User: What is the target?

Expert: It is a blue (type 1) copper domain-containing protein from Burkholderiales, possibly just one domain of it. The site spans several strands and neighbouring loops.

User: My binder is an antibody Fv, with heavy (HC) and light (LC) chains each numbered sequentially.

Target: MRFDPPDLTVARGDHVVWINKDLFPHTATSDAKAFDSRDIAPDASWSHVVRETGRYMYSCTLHPTMHAVLNVR

Starting binder: VH: QVQLVQSGAEVKKPGASVKVSCKASGYTSTTYYIHWVRQAPGQGLEWMGYIRFYSGETNYHQNFKDRVTMTRDTSISTAYMELSRLRSDDTAVYYCARSPSMMVVVGGFNPWGQGTTVTVSS VL: DIVMSQSPSSLSASVGDRVTITCKSSQSLSTSSGNHNFLAWYQQKPGKSPKLLIYWAIWRASGVPDRFSGSGSGTDFTLTISSLQPEDFATYYCQQFRNGYTFGQGTKLEIK

Here is the predicted structure of the unmutated complex.
């Protein structure tokens, strides 16, 4: 179980879609609380747009070893 | 900012092989996929396969599985596509293109390389 | 493979026209939640590589003019150019990325 890619760079205003391809629920939850998908069920998806530039570290609150970074330029 | 630069045009005889390179620059991500797509003269786009750049994992379309090999050299940020046992109908422009994959997707192929013309003639 | 069928294969239009191009897939491109569709649109001018126009069926890529829009869901998708400009004469491709990667056969848009 991991975020893929573990580091993604996007432009401000890009729509980023999280797809759960595992058999377990996941979340995409920012450490700084900039976004929180809540539970994303197996085969479900959640999308978000970040309007401010920055480096956004996020994790799955259900699986403590799952971490990733969203870089917004 | 992010660019894919491909090797130059090739002229080959039937039965030979061709190896096209695709050099990535400006990437900060440690995970991305390089796709290979070809376009015969006057025809549409045909997906050939991908390589997951850092792992080396490949996935080939069934039409090319027996003749294509995709590799990479991580030290020079370069992906390669080799097509063997060339036929005249392999004459095409060969593109590389990038995607992120899997759980977090921006969607679509962006950017594309400039294309490499491969001409197969006797 | 998921088969992608574009319609029409070619069309002629004048500057200022509204143009629509359709793309049908042999299988649904929606996520199980139904809110996202694995479809992209590309523009290709002669002698050039393709350029991403639309991703996730409906969102414009950075730098793409707002006269381009994507719509549809499931198996039926449309690219619309609201007021055709001289630089829009090109070939347009849809592409699915739900399972494997498959392009439509292309739609050539020519000046009338």
């Amino acid at each position: 179980m991991r975020f893929d890619p573990p580091d993604l760079t996007v432009a401000r205003g890009d729509h980023v879609v999280w797809i759960n391809k595992d058999l377990f629920p996941h979340t995409a939850t920012s450490d700084a609380k900039a976004f929180d998908s809540r539970d994303i069920a197996p085969d479900a998806s959640w999308s978000h747009v970040v309007r401010e530039t920055g480096r956004y570290m996020y994790s799955c609150t259900l699986h403590p070893t799952m971490h990733a970074v969203l870089n917004v330029r | 900012q992010v660019q894919l630069v491909q090797s130059g045009a090739e002229v080959k005889k039937p039965g030979a092989s061709v190896k096209v390179s695709c050099k990535a620059s400006g990437y900060t991500s440690t995970t991305y996929y390089i796709h290979w797509v070809r376009q015969a003269p006057g025809q549409g786009l045909e997906w050939m396969g991908y390589i997951r750049f850092y792992s080396g994992e490949t996935n080939y379309h069934q039409n090319f599985k027996d003749r294509v090999t995709m590799t990479r050299d991580t030290s020079i940020s370069t992906a390669y596509m080799e097509l063997s046992r060339l036929r005249s109908d392999d004459t095409a422009v060969y593109y590389c293109a990038r995607s992120p994959s899997m759980m977090v997707v921006v969607g679509g192929f962006n950017p594309w390389g400039q294309g490499t013309t491969v001409t197969v003639s006797s | 493979d998921i088969v992608m069928s574009q319609s029409p294969s070619s069309l002629s239009a004048s500057v200022g026209d509204r143009v629509t191009i359709t793309c049908k897939s042999s299988q649904s491109l929606s996520t199980s939640s139904g809110n996202h569709n694995f479809l992209a649109w590309y523009q290709q001018k002669p002698g050039k590589s393709p350029k991403l126009l639309i991703y996730w069926a409906i969102w414009r890529a950075s730098g793409v003019p707002d006269r381009f829009s994507g719509s549809g869901s499931g198996t039926d998708f449309t690219l619309t150019i609201s007021s055709l400009q001289p630089e829009d004469f090109a070939t347009y491709y849809c592409q699915q990325f739900r399972n494997g990667y498959t392009f439509g056969q292309g739609t050539k848009l020519e000046i009338k």

How do they meet?

Expert: HC M103, V104 and V105 in CDR-H3 pair backbone to backbone with target I19, D4 and V17. CDR-L1 covers target D43 to S47, while CDR-L2 lies against target H15, V17 and I19. All structures and binding effects here are computed predictions, not measurements.

User: In the first round, which way does affinity move with HC V105S?

Expert: Upward, as predicted, so this becomes the parent sequence. The backbone hydrogen bond to target V17 persists, and HC R52 no longer sits near the like-charged target R2. That may ease repulsion, though the link to serine is unclear.

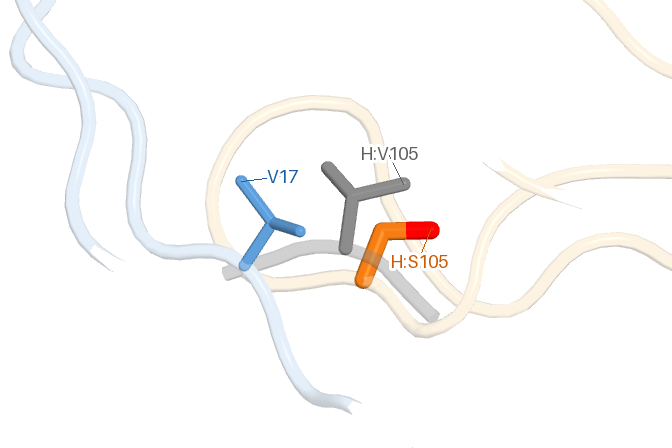
HC V105S beside target V17, with the old side chain gray, the new one orange and target residues blue. These views use one predicted model apiece and draw its polar contacts as dashes; the discussion ignores those that don't recur across predictions.

User: What's the likely effect of HC P100T with LC S33N?

Expert: A predicted gain in binding, and both join the parent sequence. Threonine packs against target L8, which proline only grazes. Asparagine keeps serine's contacts with target A44 and S45, although LC N35 loses a hydrogen bond to S45. The added packing may help, but neither replacement is tested alone.

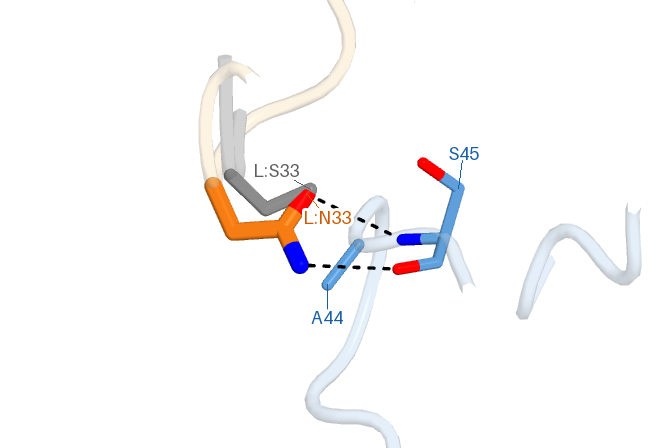
LC S33N beside target A44 and S45.

User: Is HC Y27S enhancing, neutral or detrimental?

Expert: Neutral in the prediction, so the parent sequence stands. Tyrosine packs against target T9 and R73 and hydrogen-bonds to R73, whereas serine hardly reaches R73. Those contacts appear dispensable.

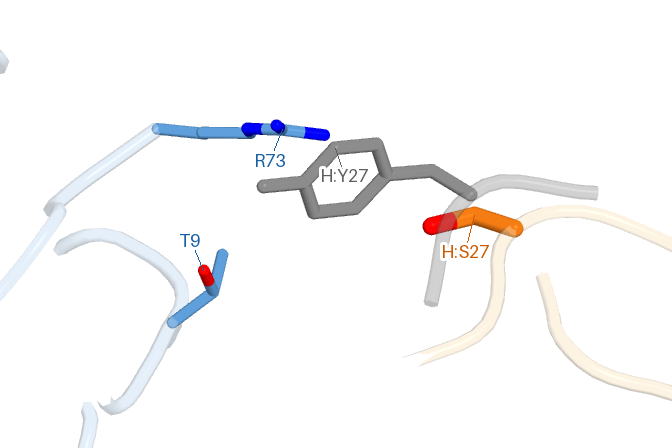
HC Y27S beside target T9 and R73.

User: What would you anticipate from LC N33M with LC H36M?

Expert: A steep decline in predicted binding. In the parent sequence, asparagine contacts target A44 and S45, while histidine rests against target V17, S45, W46 and S47 and hydrogen-bonds to both serines. Methionine lacks comparable polar groups, but the variant cannot be placed reliably, so any explanation is tentative.

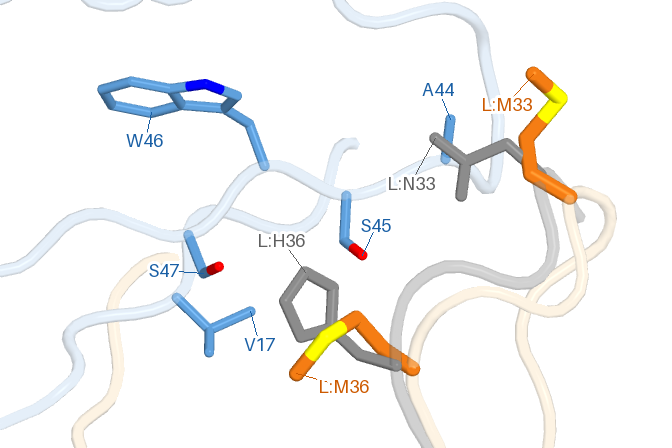
LC H36M and N33M with target V17, A44, S45, W46 and S47.

User: Is binding diminished, enhanced or unchanged by HC M103F with LC Y55L?

Expert: Diminished, as modelled. Methionine's packing against target R2, F3 and D4 gives way to phenylalanine's against I19 and K21, and the backbone bond to I19 disappears. Leucine loses tyrosine's hold on target H15, and HC T100 loses its packing with target L8. Either replacement could be responsible.

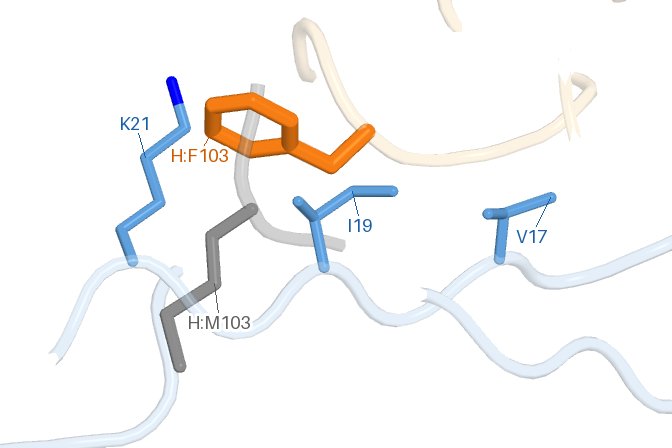
HC M103F near target V17, I19 and K21, with the old binder laid onto the new pose.

User: Where does affinity go with HC Y27F and LC S32G?

Expert: It is predicted to stay about level, so neither is kept. Phenylalanine loses the contacts with target T9 and R73. Glycine retains a backbone bond to target D43 but gives up serine's other bonds along P42 to A44. New packing between HC V106 and target V10 may compensate.

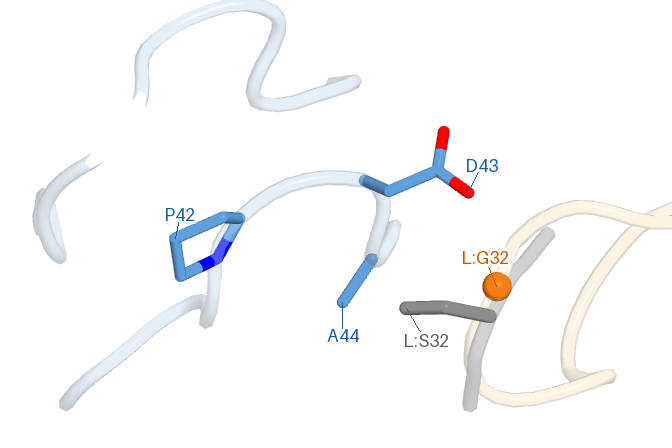
LC S32G beside target P42, D43 and A44.

User: What's the likely effect of LC H36L?

Expert: A large predicted loss in binding. Leucine keeps only the packing against target V17, losing histidine's contacts with S45, W46 and S47. LC T31 and W59 shed contacts too. This single replacement suggests that hydrophobic bulk cannot substitute for a ring that hydrogen-bonds to both target serines.

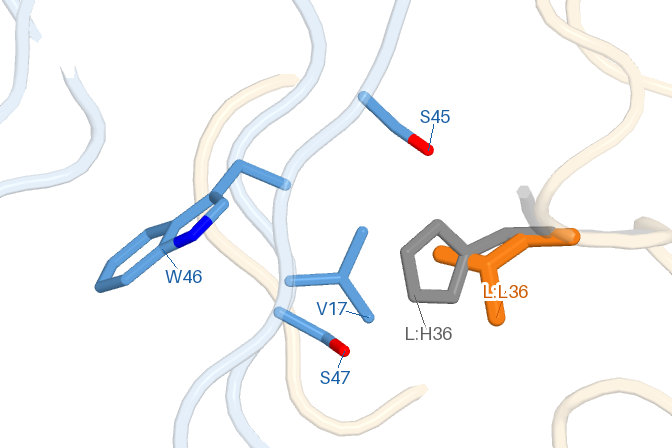
LC H36L with target V17, S45, W46 and S47.

User: How would you classify HC S29M with HC V106P?

Expert: Neutral for predicted affinity, leaving the parent sequence unchanged. Serine only brushes target T9, and methionine finds no lasting partner. Proline, like valine, just skims the surface around target H15, so little is lost or gained.

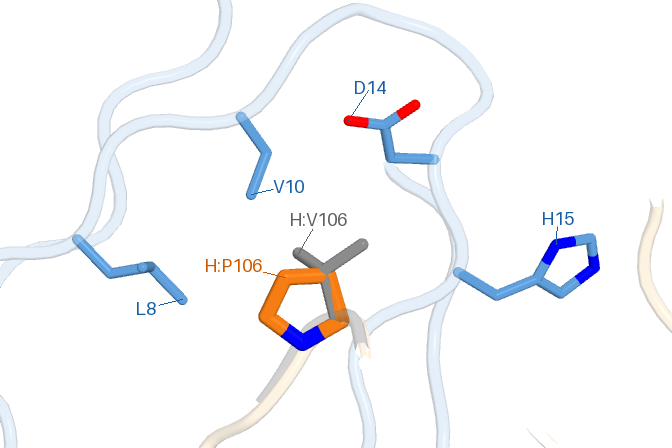
HC V106P near target L8, V10, D14 and H15.

User: What outcome would you expect from HC S101N with LC H36G?

Expert: A sharp decline in computed binding. Asparagine preserves the packing against target D4 and P5 and still hydrogen-bonds to D4. Glycine reduces histidine's whole network to a backbone bond with target S45, and LC N35 loses its bond there. Given the leucine result, the missing histidine is the likelier cause.

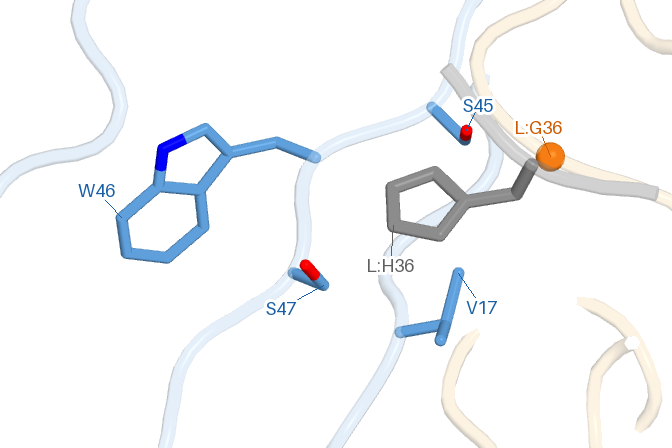
LC H36G with target V17, S45, W46 and S47.

User: How does binding fare in the variant with HC V106W and LC W59S?

Expert: It is predicted to be greatly diminished. Serine keeps a hydrogen bond to target H15 but loses the broad ring's packing against H15 and V17. The new HC tryptophan, like valine, makes only glancing contacts. Lost LC packing is a plausible cause, though the added HC bulk may also matter.

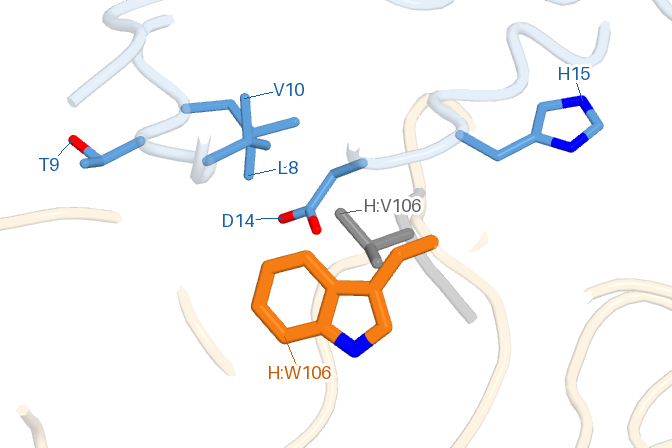
HC V106W near target L8, T9, V10, D14 and H15.

User: Which way does affinity move with HC V106T and LC T31L?

Expert: Strongly upward in the prediction, and both enter the parent sequence. Leucine gives up the contacts with target S45 and packs against D43 as well as A44. LC S32 rearranges its bonds to target D43, and LC N33 gains one to the backbone of target P42. HC T106 still touches the target only lightly. A better-seated CDR-L1 could explain the gain, but this round cannot separate the replacements.

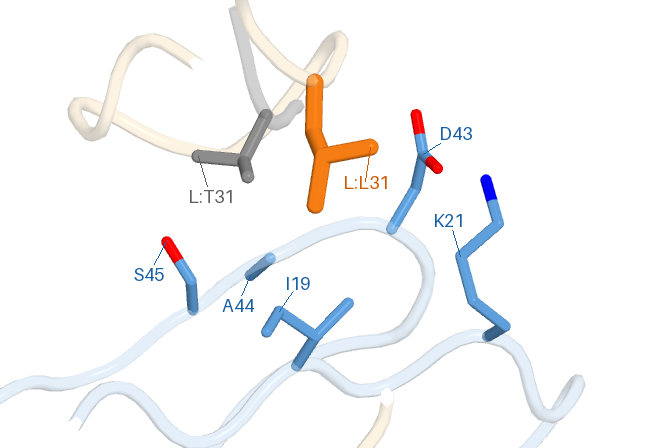
LC T31L with target I19, K21, D43, A44 and S45.

User: What is LC N35Y likely to do?

Expert: Likely nothing much to modelled binding, so it is not kept. Asparagine by now only grazes target S45, and tyrosine merely brushes S45 and S47.

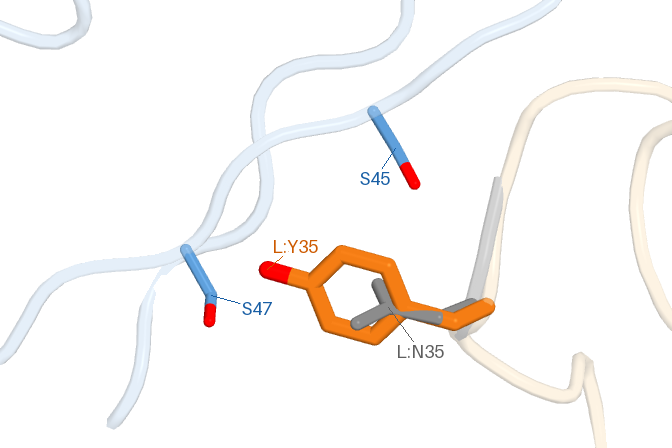
LC N35Y beside target S45 and S47.

User: Classify HC S105Y with HC T106F: enhancing, neutral or detrimental?

Expert: Strongly detrimental to predicted affinity. Tyrosine preserves the backbone bond to target V17, phenylalanine adds packing against target D14, and HC Y27 gains contacts with target T9. These contacts do not explain the loss.

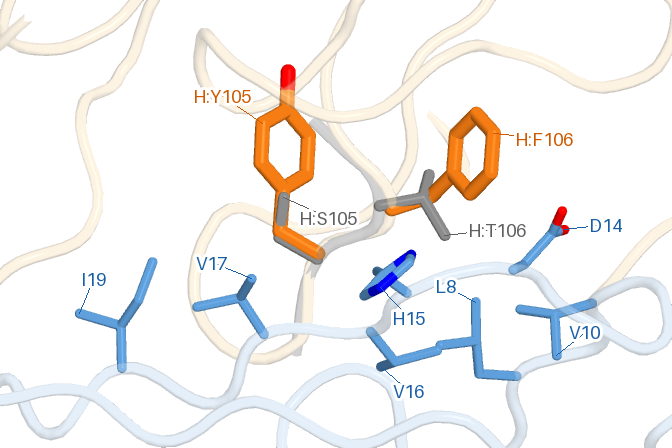
HC S105Y and T106F with target L8, V10, D14, H15, V16, V17 and I19.

User: What would you anticipate from HC T30R with LC W59T?

Expert: A large decline in predicted binding. Arginine loses HC T30's hydrogen bonds to target D7 and forms no steady salt bridge instead. LC T59 still packs against target H15, but loses the hydrogen bond there and the packing against V17 and S47. LC W56 also loses its packing with target I19. Both replacements may contribute.

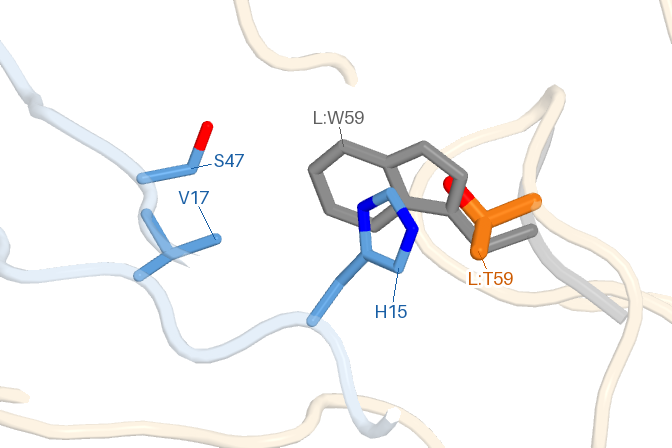
LC W59T beside target H15, V17 and S47.

User: Is binding enhanced, diminished or unchanged with HC M103F alone?

Expert: Diminished, according to the prediction. The backbone bond to target I19 survives this time, as does packing against D4, but the ring trades R2 and F3 for K21. Flexible methionine seems to fit this surface better than a rigid ring.

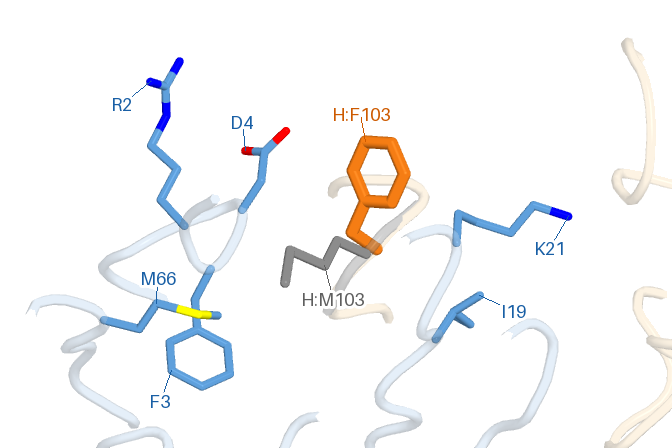
HC M103F with target R2, F3, D4, I19, K21 and M66.

User: In which direction do HC T30I and HC M102I move affinity?

Expert: Downward, as computed. HC I30 has no hydroxyl and loses the bonds to target D7, while HC I102, like methionine, only skims target I19. LC L31 gains packing against that same I19, but the lost bonds probably outweigh it.

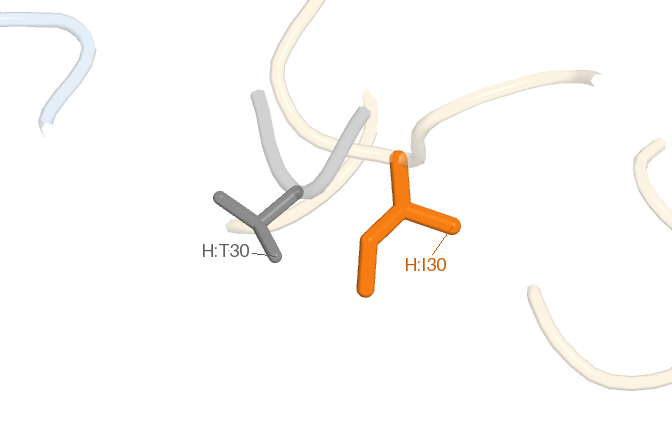
HC T30I, with the old binder laid onto the new pose and no target residue close enough to draw.

User: Which design is best overall?

Expert: The one carrying HC P100T, V105S and V106T with LC T31L and S33N. It is predicted to bind far better than the start, and its interface is modelled with confidence.

Final sequence: VH: QVQLVQSGAEVKKPGASVKVSCKASGYTSTTYYIHWVRQAPGQGLEWMGYIRFYSGETNYHQNFKDRVTMTRDTSISTAYMELSRLRSDDTAVYYCARSTSMMVSTGGFNPWGQGTTVTVSS VL: DIVMSQSPSSLSASVGDRVTITCKSSQSLSLSNGNHNFLAWYQQKPGKSPKLLIYWAIWRASGVPDRFSGSGSGTDFTLTISSLQPEDFATYYCQQFRNGYTFGQGTKLEIK

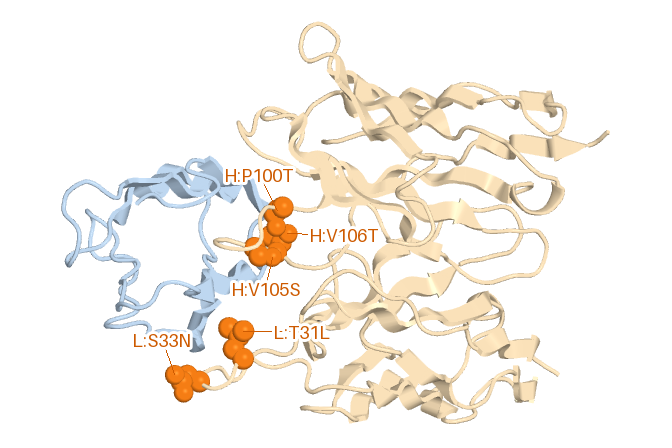
The whole final complex, with the target pale blue, the binder pale orange and side chains that differ from the start as orange spheres.

User: What does this target want from a binder?

Expert: The predictions favor CDR-H3 backbone pairing with target D4, V17 and I19, with flexible methionine at HC 103, valine at HC 104 and small, polar serine at HC 105. They strongly favor LC H36, which both packs and hydrogen-bonds at target S45 and S47.

Paired replacements give less direct support to aromatic LC W59 over target H15 and V17, the HC T30 hydroxyl at target D7, and HC T100 against target L8. The same holds for LC L31 and N33 along target P42 to A44, and for compact HC T106.

The predictions argue against replacing LC H36, shrinking LC W59, putting phenylalanine at HC 103, or placing aromatics at both HC 105 and 106. HC 27, HC 29 and LC 35 appear tolerant, but show no gain.